# Fitting a nanobody to a Pseudomonas DUF2024 protein

This site on a DUF2024 domain-containing protein from Pseudomonas poses a mixed chemical problem. Nonpolar side chains lie among charged groups of both signs, so a binder must cover oily surface while giving partners to any polar groups it takes out of water.

Target sequence: MTLKVYDTHVRTQDGRYLHFDVLIDRNDQAFAQACARRFLAEQGIEDQDIILNDCRFCHVEPGNPAVDEAIARQGFFVLKLQGCEA

Starting nanobody: EVQLVESGGGVVQPGGSLRLSCAASGFTSSDYGMYWYRQAAGIERELIAAIFRGGNQIYVDSVKGRFTISRDNSENTMYLQMNSLRAEDTGLYYCARPPSYGGFGYDIDDLIWGQGTLVTVSS

Predicted complex (target, then binder):
């Protein structure tokens, strides 16, 4: 499987900055953005709290078992880079 | 034999509602991610909503807040509740399933597709 990596940057009204990659199994910008919003909701960040949301295709990479399982179970995998809760 | 059969399409006025069904046979639907796609005339199919094996639901922005995906495991059926319909929601609606668990080596062409159900939103 070829993973599609979407580089995502988010700024919130209360001053948080989050940087993370969204990894999905398809080349689909709208789906990647929807996955990012789902992850943000899990972080307690709702649509009305977001000032900027920049989610852009970055590159492809080969799949691996952990990422493939996350995609099958929830639709995406997030690589947390900055500002995300553990 | 694995099959997906969509139903519930029809003609509706803007602001109206429809509920689509995707009856699954030949497999247990709760073991797979299940997808709703739509296709307007002259446009490629677009993913609009998905429900995954863990129960997670994902909606694209154009339908979020208006459409709700759900699954009834006792009926082996997935649903799409469509509210506040708009003219741009007109199109063929397909349900789809990945060819195998874990998604190795597949893309949109590898999905198992239903035949589609037509939704027309007209004033």
């Amino acid at each position: 499987m070829t993973l599609k990596v979407y580089d995502t940057h988010v700024r919130t009204q209360d001053g948080r900055y989050l940087h993370f990659d969204v990894l999905i199994d398809r080349n689909d910008q709208a789906f990647a953005q929807a996955c990012a919003r789902r992850f943000l909701a899990e972080q307690g960040i709702e649509d009305q709290d977001i000032i900027l949301n920049d989610c852009r295709f970055c590159h492809v990479e080969p799949g691996n078992p952990a990422v493939d399982e996350a995609i099958a179970r929830q639709g995406f995998f997030v690589l947390k880079l900055q500002g995300c809760e553990a | 034999e694995v099959q997906l059969v969509e139903s519930g399409g029809g003609v509706v006025q803007p602001g109206g509602s429809l509920r689509l069904s995707c009856a699954a046979s030949g497999f247990t639907s709760s073991d797979y991610g299940m997808y709703w796609y739509r296709q307007a005339a002259g446009i490629e199919r677009e993913l609009i909503a998905a429900i995954f094996r863990g129960g997670n639901q994902i909606y694209v922005d154009s339908v979020k807040g208006r459409f709700t995906i759900s699954r009834d495991n006792s009926e082996n059926t997935m649903y799409l509740q469509m509210n506040s319909l708009r003219a741009e929601d007109t199109g063929l609606y397909y349900c789809a399933r990945p060819p195998s668990y874990g998604g190795f080596g597949y893309d949109i062409d590898d999905l198992i597709w239903g035949q589609g159900t037509l939704v027309t939103v007209s004033s």

Nothing here is measured: the complexes are computed, and so is each judgment of how a swap affects binding. Numbering runs sequentially along each chain, without an antibody scheme. Each variant is ranked against its parent, the best design up to that point.

In the starting model, the binder's CDR2 loop lies against the target's Phe31 and the helix ending at Gln74. CDR1 and CDR3 reach the target loop carrying Asp25 and Arg26, while framework residues form salt bridges with target Arg37 and Asp47.

## CDR2 and CDR3 across the site

Q: The binder's Phe52, in CDR2, rests against target Phe31, Gln74 and Gly75. What comes of changing phenylalanine 52 to isoleucine?

A: A large predicted loss, with no reliable placement on the target. Isoleucine is also hydrophobic, but its branched shape probably cannot replace a broad, flat ring.

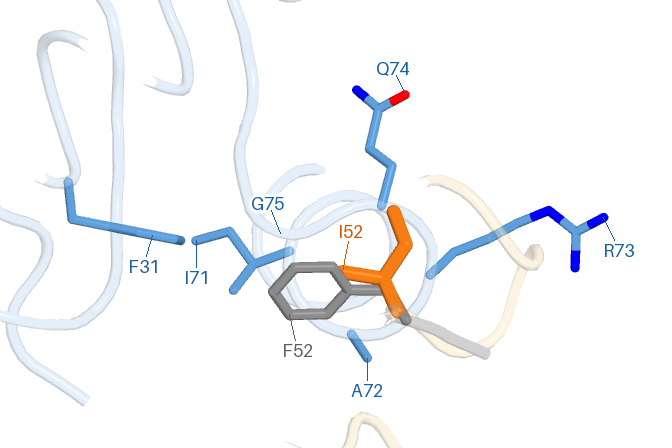
Phenylalanine 52 to isoleucine, overlaid on the parent's pose, with the old side chain gray, the new one orange and target residues, including Phe31 and Gln74, blue. Throughout, dashed lines are the polar contacts of just the one model drawn; the text goes by what most predictions agree on, which may be fewer bonds.

Q: Asn56 of CDR2 hydrogen-bonds to target Arg38 and the backbone of Gln74. How does asparagine 56 to glycine fare?

A: Predicted binding is sharply reduced, and the complex is uncertain. Glycine has no amide side chain to make those bonds and may also loosen the loop.

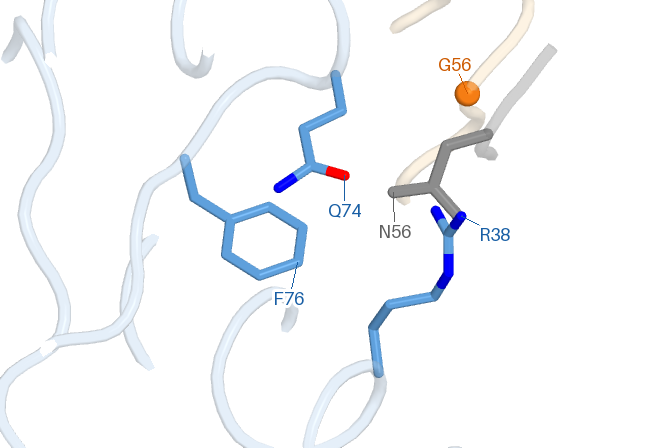
Asparagine 56 to glycine beside target Arg38, Gln74 and Phe76.

Q: In CDR3, Tyr106 hydrogen-bonds to target Asp25. What does tyrosine 106 to phenylalanine do?

A: It brings a large predicted loss and no dependable pose. Only a hydroxyl is removed, which suggests that a polar group matters beside this target loop.

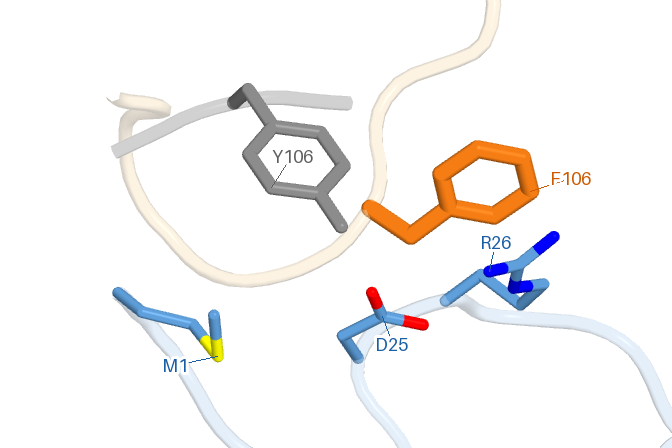
Tyrosine 106 to phenylalanine on the parent's pose, near target Asp25 and Arg26.

Q: Next to the binder's Phe52, Arg53 forms a salt bridge with target Glu69, while Tyr101 of CDR3 grazes target Glu69 and Ala72. What happens with phenylalanine 52 to asparagine, arginine 53 to asparagine and tyrosine 101 to glutamine?

A: Predicted binding falls steeply, leaving no trustworthy contacts. Giving up both ring packing and a charge pair is a plausible cause, though the swaps cannot be separated.

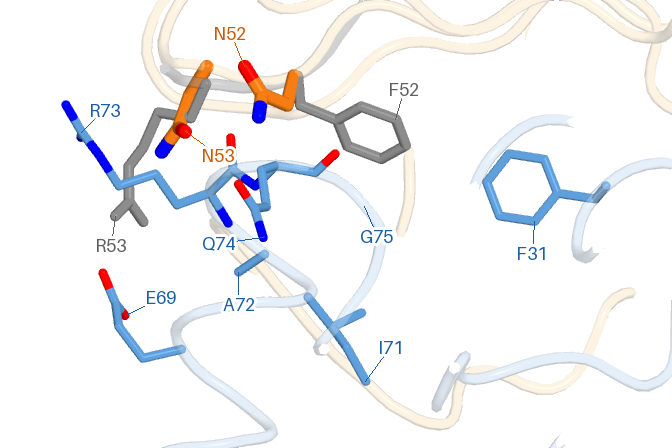
Phenylalanine 52 and arginine 53 to asparagine on the parent's pose, near target Phe31 and Glu69.

Q: Ile58 of CDR2 shares target Phe31 with the binder's Phe52 and also covers target Ala34, Cys35 and Phe76. Gly105 of CDR3 brushes target Met1. What about phenylalanine 52 to alanine, isoleucine 58 to valine and glycine 105 to asparagine?

A: The predicted loss is large, and the binder finds no clear position. The two smaller CDR2 side chains may leave the nonpolar patch poorly covered.

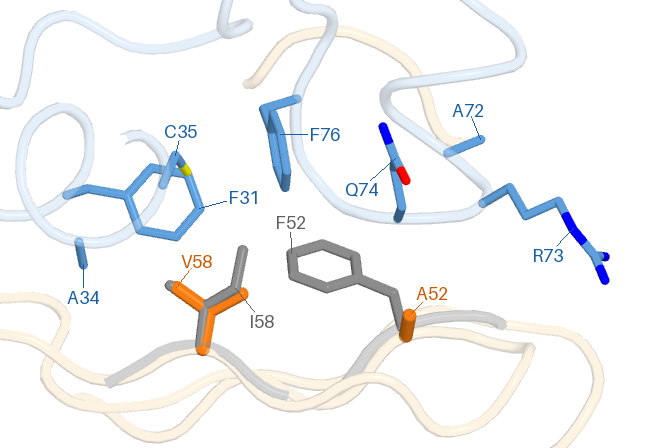
Isoleucine 58 to valine and phenylalanine 52 to alanine on the parent's pose, near target Phe31 and Phe76.

Q: The binder's Asn56 links target Arg38 and Gln74. What follows from asparagine 56 to alanine?

A: Predicted binding is reduced, less severely than with glycine, and the pose is again unreliable. A methyl group may restrain the backbone, but it cannot supply the amide's hydrogen bonds.

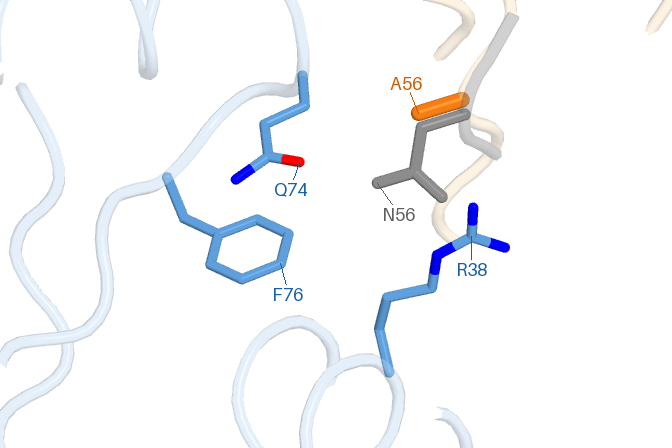
Asparagine 56 to alanine beside target Arg38, Gln74 and Phe76.

Q: Gly54 of CDR2 hydrogen-bonds to target Arg73, backbone to backbone. What is the effect of glycine 54 to glutamine?

A: A large predicted loss, without a convincing complex. That bond needs no particular side chain, so the contacts do not explain the result.

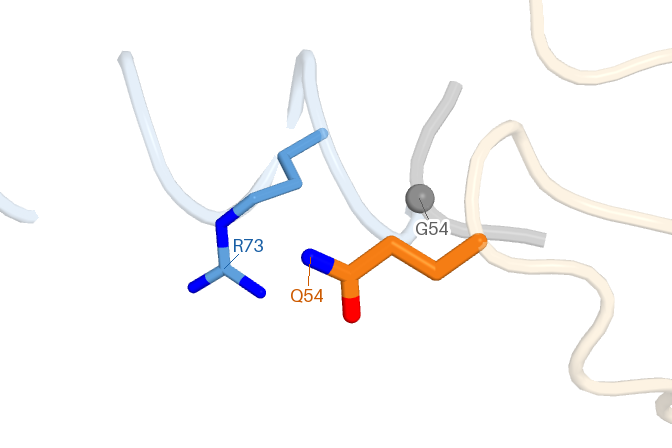
Glycine 54 to glutamine beside target Arg73.

Q: Gly105 of CDR3 only skims target Met1. How does glycine 105 to aspartate compare?

A: Predicted binding is improved, and this variant becomes the parent. Asp105 hydrogen-bonds to target Thr2 and forms a salt bridge with target Lys4, which likely accounts for the gain. Elsewhere, the binder's Arg53 no longer sits close to the like charge of target Arg73.

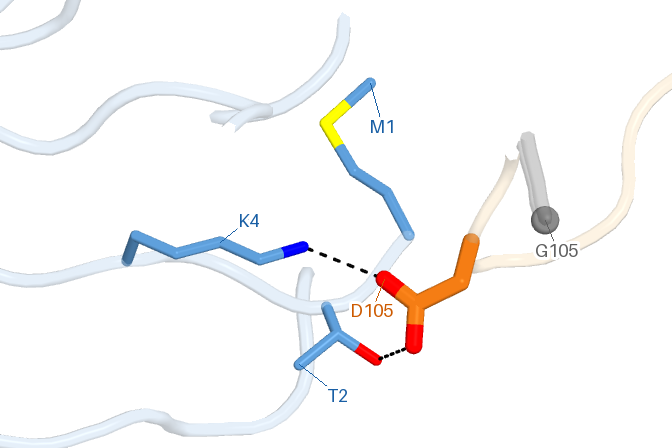
Glycine 105 to aspartate beside target Met1, Thr2 and Lys4.

## The Phe31 patch and the CDR3 edge

Q: The binder's Phe52, Arg53 and Tyr106 still meet target Phe31, Glu69 and Asp25, respectively. What comes of phenylalanine 52 to tryptophan, arginine 53 to tryptophan and tyrosine 106 to arginine?

A: Predicted binding is greatly reduced, with no settled pose. Adjacent tryptophans may crowd CDR2, and neither can form a salt bridge with Glu69, but no single swap can be blamed.

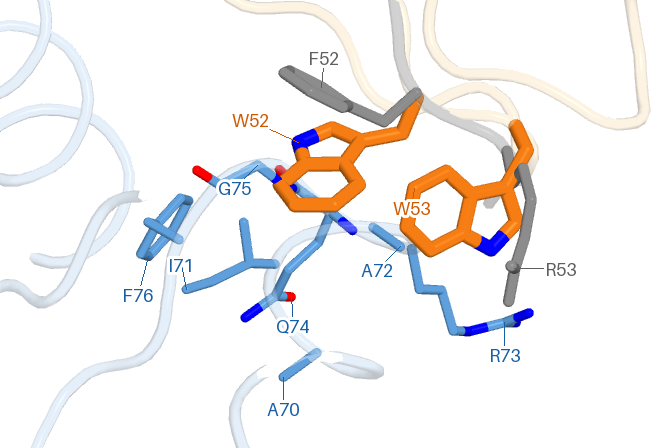
Phenylalanine 52 and arginine 53 to tryptophan on the parent's pose, along target Ala70 through Phe76.

Q: Tyr35 of CDR1 hydrogen-bonds to target Arg26, while the binder's Phe52 and Ile58 lie against target Phe31. What about tyrosine 35 to aspartate, phenylalanine 52 to glutamate and isoleucine 58 to alanine?

A: Together they give a large predicted loss and an uncertain complex. Putting a charge against the nonpolar patch while shrinking its cover is probably costly, and could mask any effect of Asp35.

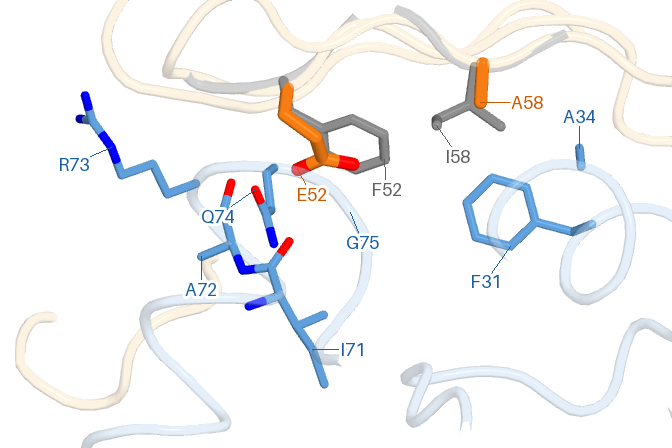
Isoleucine 58 to alanine and phenylalanine 52 to glutamate on the parent's pose, near target Phe31 and Ala34.

Q: Ile108 of CDR3 has no consistent contact with the target. What does isoleucine 108 to aspartate do?

A: It yields a predicted gain and is carried forward with Asp105. Asp108 only grazes target Arg26, so direct contacts explain little. Longer-range attraction to that arginine, or a better-solvated loop, may contribute.

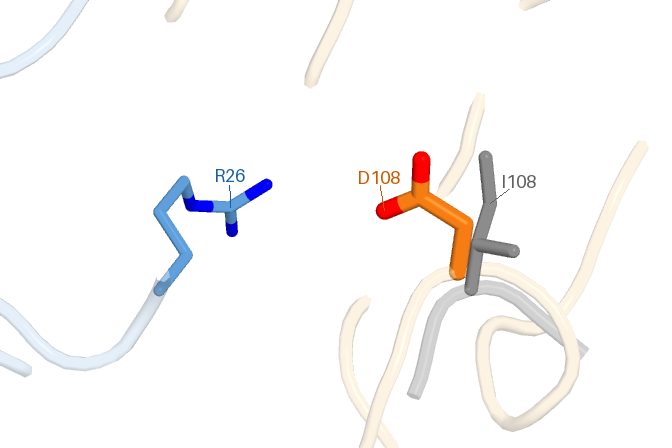
Isoleucine 108 to aspartate near target Arg26.

Q: In this parent, Phe104 of CDR3 leans on target Met1. How does phenylalanine 104 to tyrosine fare?

A: Predicted binding is essentially unchanged, so the parent stays. Tyr104 leans on the same methionine, and its hydroxyl appears to add nothing.

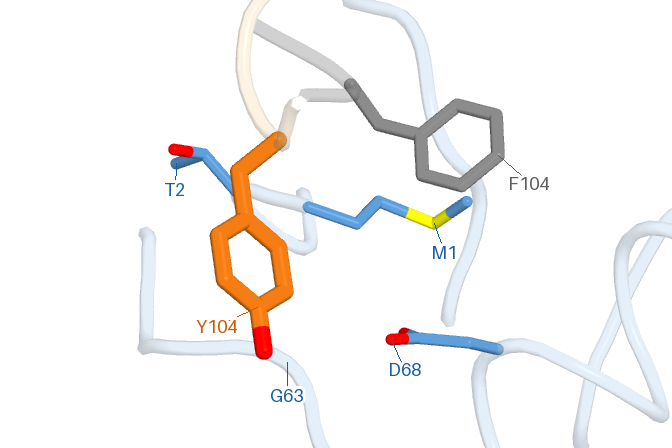
Phenylalanine 104 to tyrosine near target Met1, Thr2 and Asp68.

Q: The binder's Phe52 and Phe104 rest on target Phe31 and Met1, and its Asp108 just reaches target Arg26. What happens with phenylalanine 52 to threonine, phenylalanine 104 to methionine and aspartate 108 to glutamine?

A: A large predicted loss follows, with no credible pose. This fits every other replacement of Phe52, although removing the charge at 108 may add to the cost.

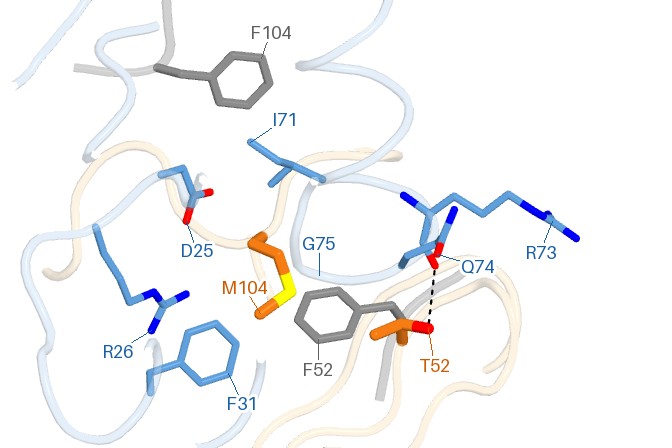
Phenylalanine 52 to threonine and phenylalanine 104 to methionine, with target Asp25, Phe31 and Gln74.

## Around the target's Arg26 and Arg73

Q: The binder's Tyr35 now lightly touches target Asp25 and Arg26, its Gly54 bonds to the backbone of target Arg73, and its Tyr106 bonds to target Asp25. What follows from tyrosine 35 to glutamate, glycine 54 to aspartate and tyrosine 106 to histidine?

A: Predicted binding is greatly improved, and all three swaps enter the parent. Glu35 forms a salt bridge with target Arg26. Asp54 keeps the backbone bond and settles against target Arg73 and Gln74, so this position can accept a side chain. His106 nestles against target Asp25 and Arg26, making a backbone-to-backbone hydrogen bond with the first and another hydrogen bond with the second.

The binder's Asp107 also gains a salt bridge with target Lys4, while its Tyr37 gives up a bond to target Arg26. Better charge matching is a likely reason for the gain, but the credit belongs to the set.

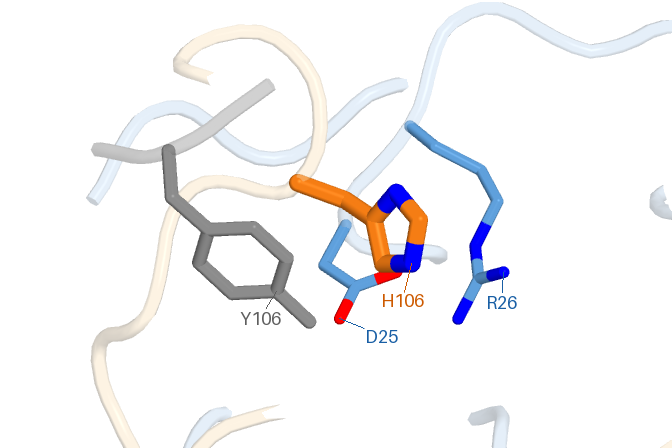
Tyrosine 106 to histidine beside target Asp25 and Arg26, with the old binder overlaid on the new pose.

Q: His106 of CDR3 hydrogen-bonds to target Asp25 and Arg26. What is the effect of histidine 106 to phenylalanine?

A: A predicted loss. Phe106 still lies against both residues but bonds to neither. The binder's Asp107 loses its contacts with target Lys4, Arg26 and Asn27, although its Tyr37 regains the Arg26 bond. As with tyrosine earlier, a polar ring seems better suited here than a plain one.

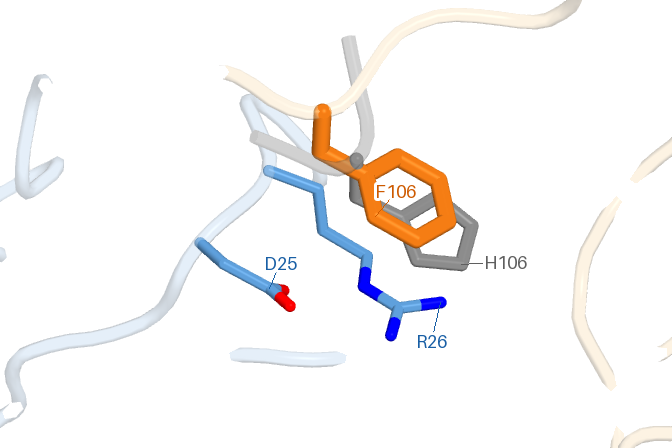
Histidine 106 to phenylalanine beside target Asp25 and Arg26.

Q: The binder's Glu35 pairs with target Arg26, its Asp54 adjoins target Arg73, and its Phe104 brushes target Met1 and Asp25. What about glutamate 35 to tyrosine, aspartate 54 to arginine and phenylalanine 104 to glycine?

A: Predicted binding drops far, and no reliable complex emerges. Losing a salt bridge, placing a positive charge beside Arg73 and making CDR3 more flexible could all contribute.

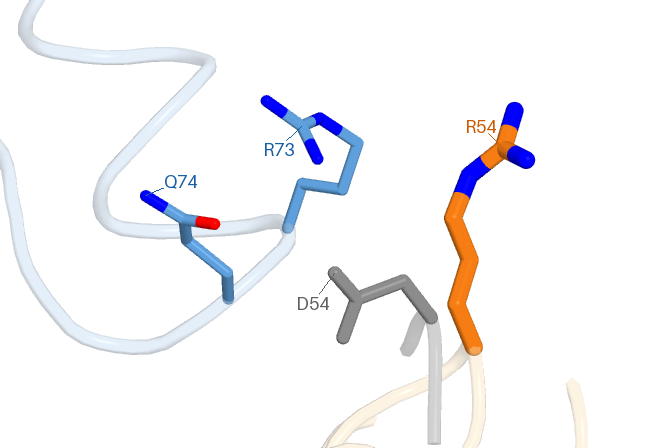
Aspartate 54 to arginine on the parent's pose, beside target Arg73 and Gln74.

Q: Asp54 of CDR2 sits against target Arg73 and Gln74. How does aspartate 54 to leucine compare?

A: Predicted binding is reduced. Leu54 keeps the backbone bond and the packing with Arg73, but the binder's Arg53 again approaches that like charge, and its Asn56 and Ile58 lose contacts with target Arg38. Aspartate may help by offsetting the neighboring positive charges, which neither leucine nor glutamine can do.

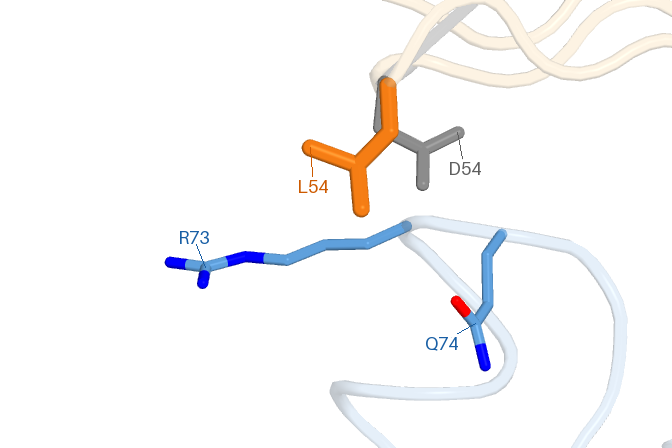
Aspartate 54 to leucine beside target Arg73 and Gln74.

## The whole interface

The top-ranked design combines tyrosine 35 to glutamate, glycine 54 to aspartate, glycine 105 to aspartate, tyrosine 106 to histidine and isoleucine 108 to aspartate. Its interface is modelled with confidence, and its predicted gain over the start is large.

Final nanobody: EVQLVESGGGVVQPGGSLRLSCAASGFTSSDYGMEWYRQAAGIERELIAAIFRDGNQIYVDSVKGRFTISRDNSENTMYLQMNSLRAEDTGLYYCARPPSYGGFDHDDDDLIWGQGTLVTVSS

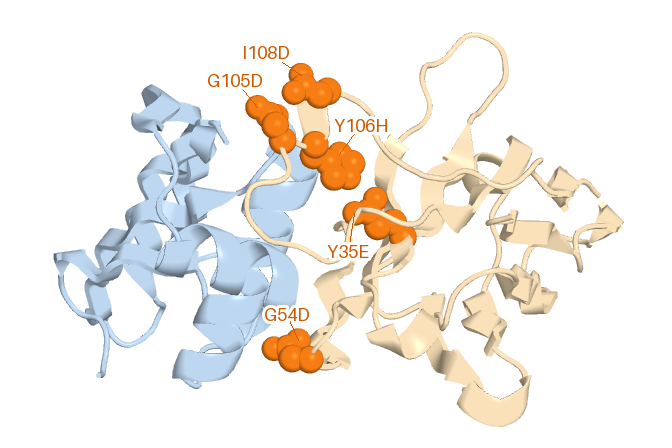
The final complex, with the target pale blue, the binder pale orange and side chains that differ from the start as orange spheres.

The predictions favor a nonpolar center with hydrogen-bonding and acidic groups around it. In CDR2, that means phenylalanine at 52 against target Phe31 and asparagine at 56 linking target Arg38 and Gln74. The binder's Ile58 covers the nonpolar patch and its Arg53 pairs with target Glu69, though neither is varied alone. At binder position 106, the models prefer a ring that can hydrogen-bond to the target's Asp25 and Arg26 loop.

Acidic side chains are favored at binder positions 105, opposite target Lys4, and 54, beside target Arg73. The same holds near target Arg26 at 108 and, on the evidence of a combined variant, 35. The predictions argue against replacing Phe52, trimming Asn56, using phenylalanine at 106, or putting a bulky neutral or positive side chain at 54.